# Varying a minibinder against a STAS domain-containing protein

The site on this STAS domain-containing protein poses a mixed chemical problem. Its helices display leucines, valines and isoleucine among small serines and charged side chains, so a binder must cover nonpolar surface while accommodating polar groups that would otherwise face water.

Target sequence: MTSQAGISEVEAGVLHLSGVLDYRSGPQLRAEGRSLIAATQAPRLVLDCSAVEKSSSVGLSLLLSFLRDADQAKKPLEIRGLPKDMRDIAKVSDLQEILPLKD

Starting minibinder: SRNPNGKKVILSDRQLIIIFRAIRKLGKEEAKKNPSFKKKDFIDITADVIDDIQLMPDIKTDEQLLAAIRDAFAEQIRARQ

This is the structural model for those sequences.
Amino acid sequence: MTSQAGISEVEAGVLHLSGVLDYRSGPQLRAEGRSLIAATQAPRLVLDCSAVEKSSSVGLSLLLSFLRDADQAKKPLEIRGLPKDMRDIAKVSDLQEILPLKD
Amino acid sequence: SRNPNGKKVILSDRQLIIIFRAIRKLGKEEAKKNPSFKKKDFIDITADVIDDIQLMPDIKTDEQLLAAIRDAFAEQIRARQ
Repeated sequence: MTSQAGISEVEAGVLHLSGVLDYRSGPQLRAEGRSLIAATQAPRLVLDCSAVEKSSSVGLSLLLSFLRDADQAKKPLEIRGLPKDMRDIAKVSDLQEILPLKD
Repeated sequence: SRNPNGKKVILSDRQLIIIFRAIRKLGKEEAKKNPSFKKKDFIDITADVIDDIQLMPDIKTDEQLLAAIRDAFAEQIRARQ
């Protein structure tokens, strides 16, 4: 019924994050995202979050982990399409000005 | 104490919010006294602190969590000197 959580490189340098982000999906998404960020040959990255259906605070920790991985790989990462529930978590976490959000 | 060979602890939503807010406060204080402290440094340190906290199975109270966050943040600042 609910789509499986996933992350994939849908075109060069564009990572597509989807599904429900929580403690069950978090570890796999983190490992897969780290691998994609390391492997891509694109010099700049976009994380497209528009297909995220629902998130917990695990989703925000995933974003921070991906940003660190991208920095370590020297591949600047932007975040697009952050849905309302993730924006709300960022707000209560006082992180809204830290994240590299782009429309 | 850390458990480097153990499984990572599952952090609750409430614990993660405490971590985010505490590190944000510590980062603001660091930025005031260290002009070279950038947004990227904050992001990297936060991710590393979360990783460290997840290796600490003995944290049971908010006070213990806050203390662990402070210690991990300070360690990460020193590592970047």

All structures and binding effects described here were computed, and none were measured. Each mutant was compared with the parent sequence, meaning the best design up to that point. Substitutions always refer to the binder.

## F20->Y/R24->M

This pair was predicted to be unfavorable for binding. In the binder's first helix, F20 had nestled among target L60, S61, L64, S93 and L95. Tyrosine kept most of that packing and hydrogen-bonded to the backbone of target S57 and S61. Methionine lay against target D94, L95 and I98 but lacked the arginine's hydrogen bond to the D94 backbone. This mutant alone could not apportion the loss, and neither substitution was kept.

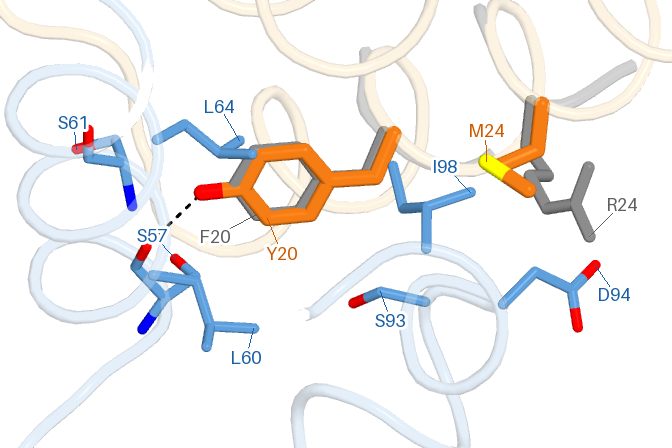
F20->Y/R24->M near target S57, S61, L64, D94 and I98, with old side chains gray, new ones orange and target residues blue. Only one of the repeated predictions is pictured each time, with dashes for its possible hydrogen bonds; a bond that most other predictions lack is treated as absent in the text.

## Q54->K

With Q54->K, the mutant was expected to roughly match the parent sequence as a binder. Neither side chain at this second-helix position made lasting contact with the target. A salt bridge appeared between binder D44 and target R68 without evident benefit, and Q54 stayed.

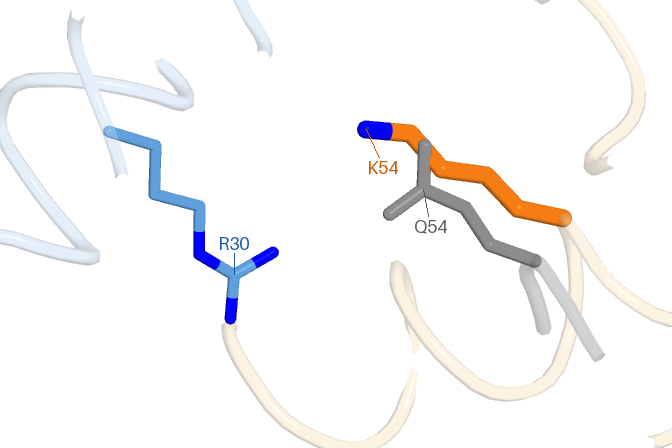
Q54->K shown with target R30.

## D13->Q

D13->Q was flagged for a predicted loss of affinity. In the first helix, aspartate had rested against target S57 and hydrogen-bonded to its backbone. Glutamine retained only the bond made by the binder's own main chain, suggesting that the shorter carboxylate fitted this spot better. D13 was retained.

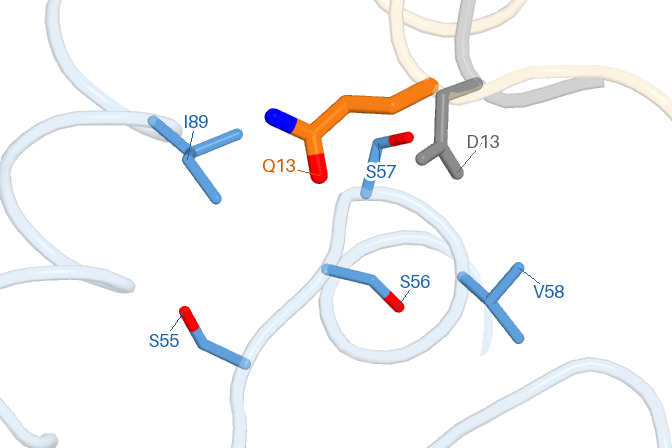
D13->Q with target S55, S56, S57, V58 and I89.

## K39->E/I43->M

These second-helix substitutions were modelled as strongly unfavorable. Glutamate lost the lysine's hydrogen bond to the backbone of target E97 and may have been repelled by that acidic residue. Methionine still touched target L67 but gave up the isoleucine's contact with I98. Either change could have driven the loss, and both were dropped.

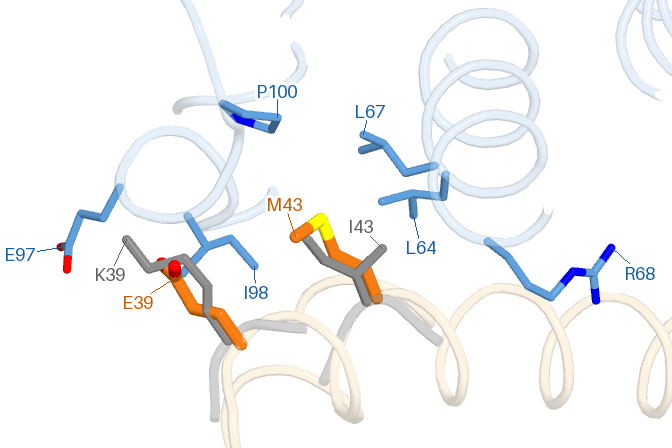
K39->E/I43->M with target L64, L67, R68, E97, I98 and P100.

## I43->Y

With I43->Y, the mutant was predicted to outperform the parent sequence. Isoleucine had touched target L67 and I98. Tyrosine also reached L64 and R68 and hydrogen-bonded to the I98 backbone. Its broad ring probably covered this largely nonpolar patch more fully, and Y43 was carried forward.

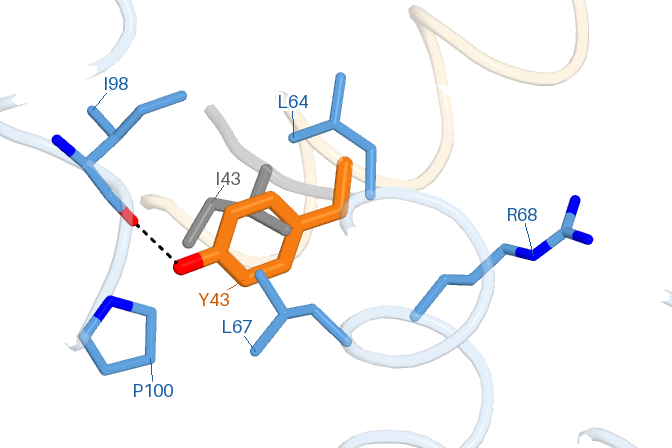
I43->Y among target L64, L67, R68, I98 and P100.

## F20->Y

On its own, F20->Y drew a prediction of weaker binding. Tyrosine preserved the phenylalanine's packing and again bonded to the backbone of target S57 and S61, while binder R24 lost its salt bridge to target D94 and its contact with L95. Burying a hydroxyl costs it its bonds to water, and the new bonds may not have repaid that cost. F20 stayed.

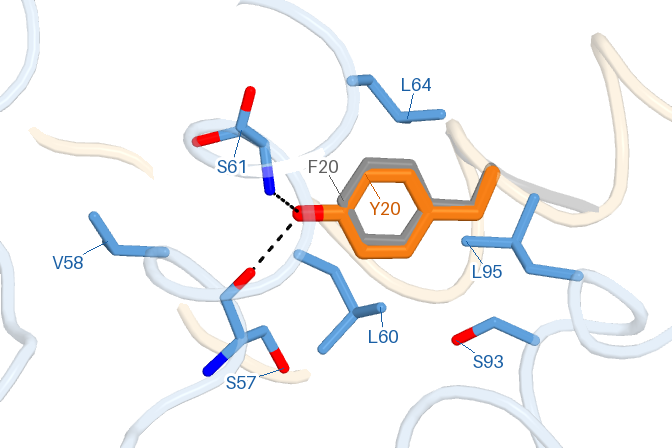
F20->Y surrounded by target S57, L60, S61, L64, S93 and L95.

## R24->K

R24->K was computed to be strongly unfavorable. From the first helix, arginine had formed salt bridges with target D94 and E97 and lain across L95 and I98. Lysine kept the E97 bridge and the hydrogen bond to the D94 backbone, but lost the D94 bridge and the reach to L95 and I98. Binder K28 also lost its bridge to target D94. Positive charge alone apparently could not replace arginine's broad, flat tip, so R24 remained.

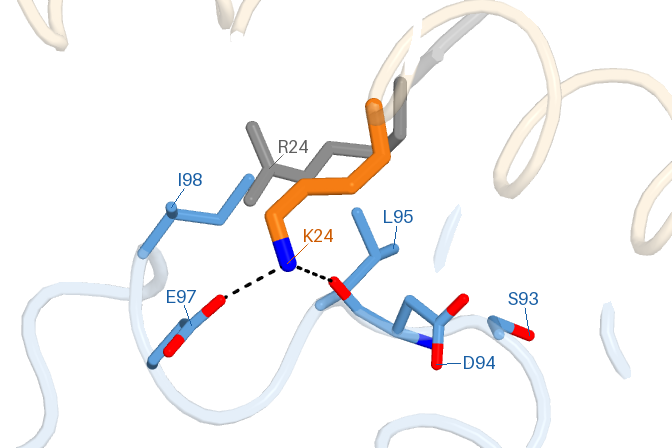
R24->K beside target S93, D94, L95, E97 and I98.

## D13->Q/L16->Q

Against D13->Q/L16->Q, the parent sequence was predicted to be much the better binder, and it was kept. Binder Q13 left target S57 for I89. One helical turn along, binder Q16 hydrogen-bonded to target S57 but lost the leucine's packing against V58. Removing that nonpolar contact plausibly added to the penalty already seen for D13->Q, although L16->Q was never tried alone.

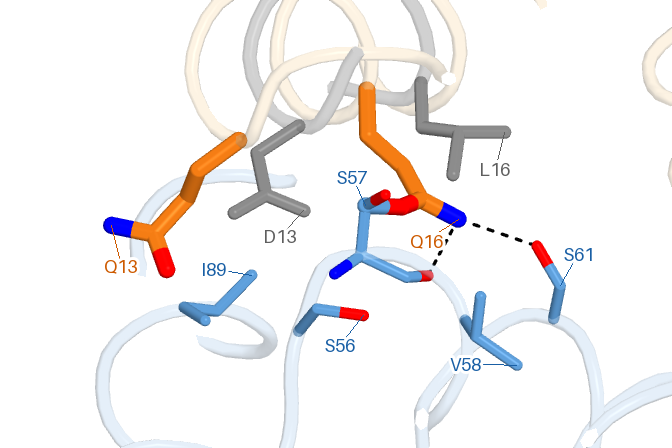
D13->Q/L16->Q with target S56, S57, V58, S61 and I89.

## D44->S/I77->V

D44->S/I77->V was flagged for a predicted affinity gain. In the second helix, serine leaned on target R68 as aspartate had, while third-helix position 77 had no persistent target contact before or after. Binder D51 regained a salt bridge to target R68. Binder D44 had been near target D71 in the starting model, so relief of charge repulsion was conceivable, but neither substitution was isolated. Both entered the parent sequence.

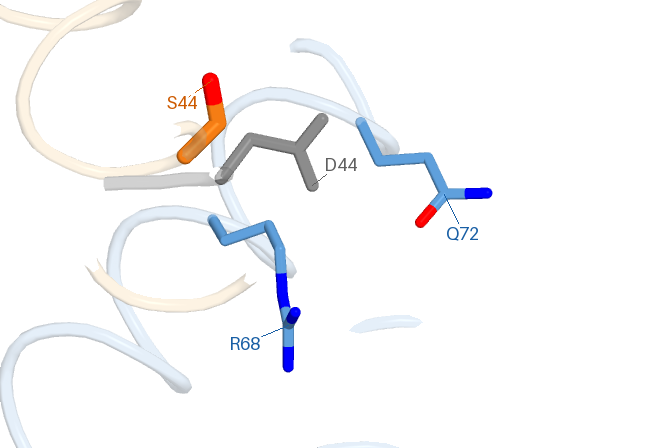
D44->S beside target R68 and Q72.

## R21->P

The prediction for R21->P was unfavorable. Proline still touched target S93 but lost the arginine's hydrogen bond to the backbone of target V92. Because proline has no amide hydrogen, it may also have strained the binder's first helix. R21 was kept.

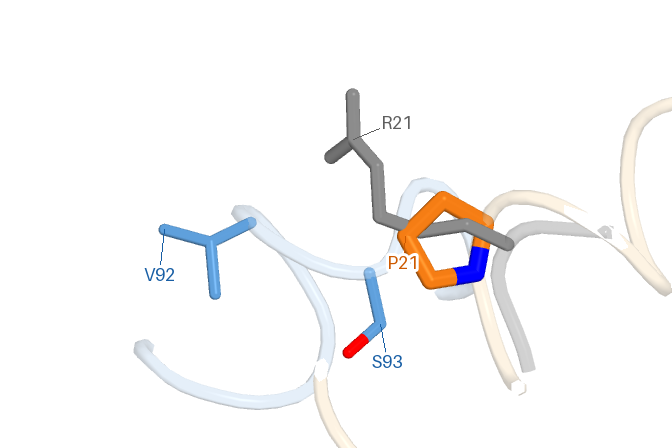
R21->P next to target V92 and S93.

## I23->M

With I23->M, the mutant was expected to bind better than the parent sequence. Neither residue at this first-helix position steadily touched the target, so direct contacts did not explain the gain. Its neighbor, binder R24, recovered its salt bridge to target D94 and its packing against L95, hinting at an indirect effect. M23 was carried forward.

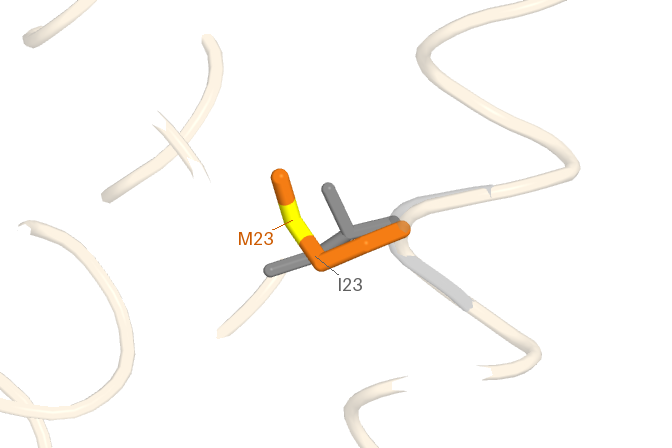
I23->M, with no target residue near enough to be drawn.

## I10->V/I50->L

This pair was flagged as making little difference to predicted affinity. In a binder loop, valine met target Y23 just as isoleucine had. In the second helix, leucine settled against target S61, which isoleucine had only grazed. Both swaps preserved nonpolar character, which may explain the tolerance, and neither was adopted.

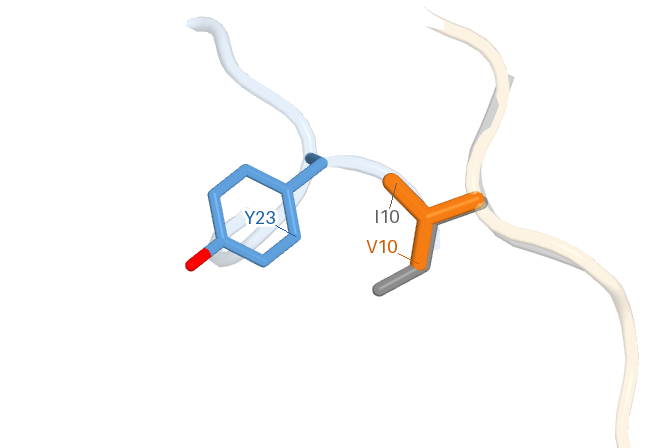
I10->V beside target Y23.

## A47->M

A47->M had essentially no computed effect on binding. This second-helix alanine had touched target L64 and R68, and methionine extended to S61 and S65 as well. However, salt bridges disappeared between binder K40 and target D71, and from binder D48 and D51 to target R68. The gains and losses may have cancelled, and A47 stayed.

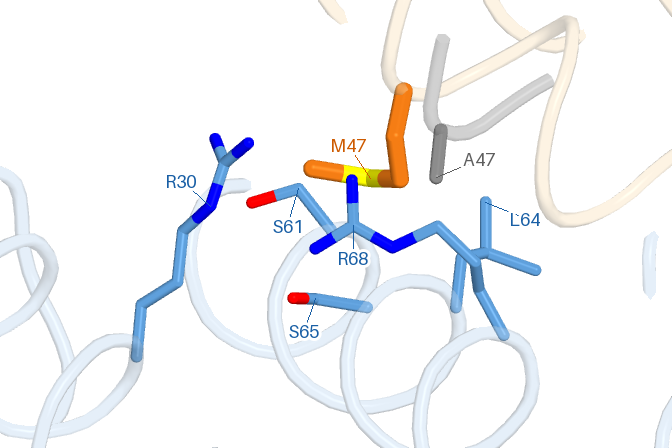
A47->M with target R30, S61, L64, S65 and R68.

## R21->L/R24->P

Set against R21->L/R24->P, the parent sequence was expected to bind far better, and it stood. Leucine touched target V92 and proline touched S93 and D94, but the arginines' hydrogen bonds to the target backbone vanished, along with binder R24's salt bridge. Proline may also have distorted the first helix, though the separate costs were unresolved.

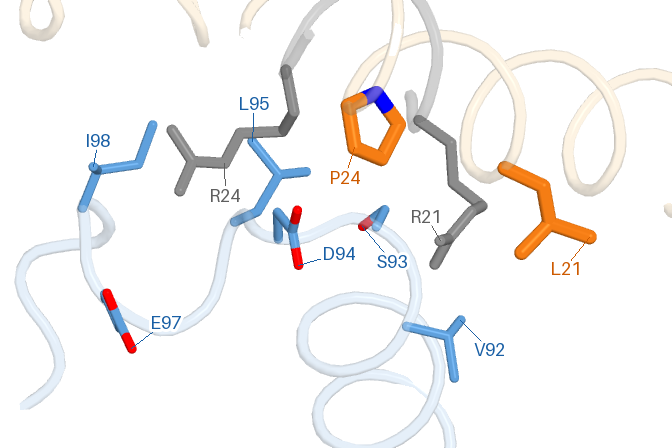
R21->L/R24->P along target V92, S93, D94, L95, E97 and I98.

## Y43->F

Y43->F registered as roughly neutral for predicted affinity. Phenylalanine lost the hydrogen bond to the backbone of target I98, yet still packed against L64, L67, I98 and P100 and added L99. This suggested that the ring mattered more than the hydroxyl. The parent sequence kept Y43.

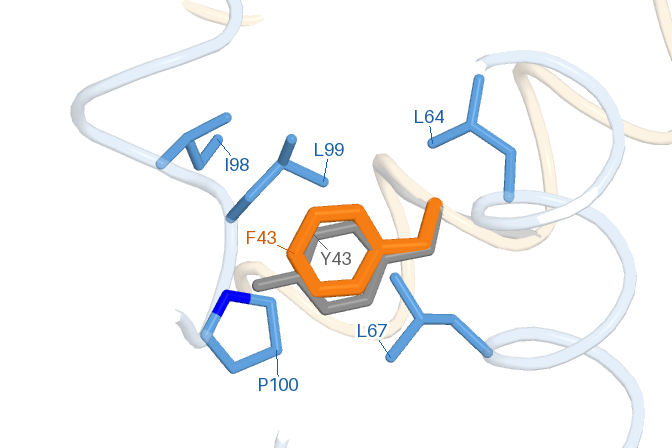
Y43->F among target L64, L67, I98, L99 and P100.

## A47->W

A47->W was predicted to be unfavorable. Tryptophan spread over target R30, S61, S65 and R68 but lost the alanine's contact with L64. Salt bridges from binder K40 to target D71 and from binder D51 to target R68 also broke. Methionine had lost these without a net penalty, so the rigid, bulky ring perhaps fitted less well. A47 remained.

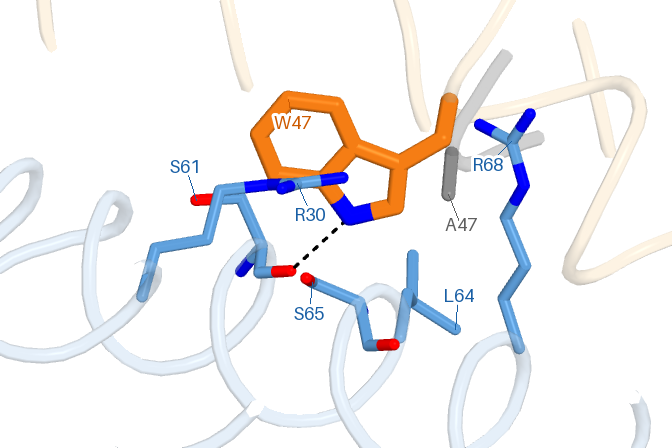
A47->W with target R30, S61, L64, S65 and R68.

## The resulting design

The best design combined I23->M/I43->Y/D44->S/I77->V. It was predicted to bind far better than the starting minibinder, and its interface was modelled with confidence.

Final sequence: SRNPNGKKVILSDRQLIIIFRAMRKLGKEEAKKNPSFKKKDFYSITADVIDDIQLMPDIKTDEQLLAAIRDAFAEQVRARQ

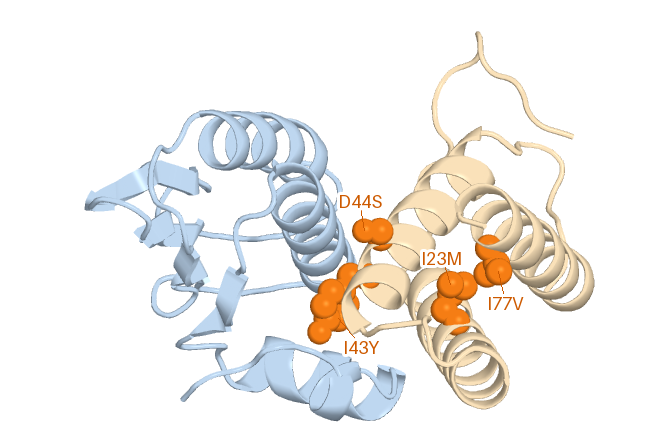
The whole final complex, with the target pale blue, the binder pale orange and side chains that differ from the start as orange spheres.

## What this target wants from a binder

The predictions favored aromatic rings on the target's leucine-rich surface: phenylalanine at binder position 20, and tyrosine or phenylalanine at 43. Around them, they favored a short acidic residue at 13 facing target S57, and arginines at 21 and 24 bonding to the backbone of target V92 and D94. Support for binder L16 and K39 came only from paired substitutions, as did that for S44 and V77. Methionine was preferred at binder position 23 despite having no steady target contact.

In the binder, the predictions argued against a hydroxyl on the ring at 20, glutamine at 13, lysine at 24, proline in the first helix and tryptophan at 47, where alanine sufficed. Extra contacts did not reliably improve predicted binding, particularly when they came at the expense of existing ones.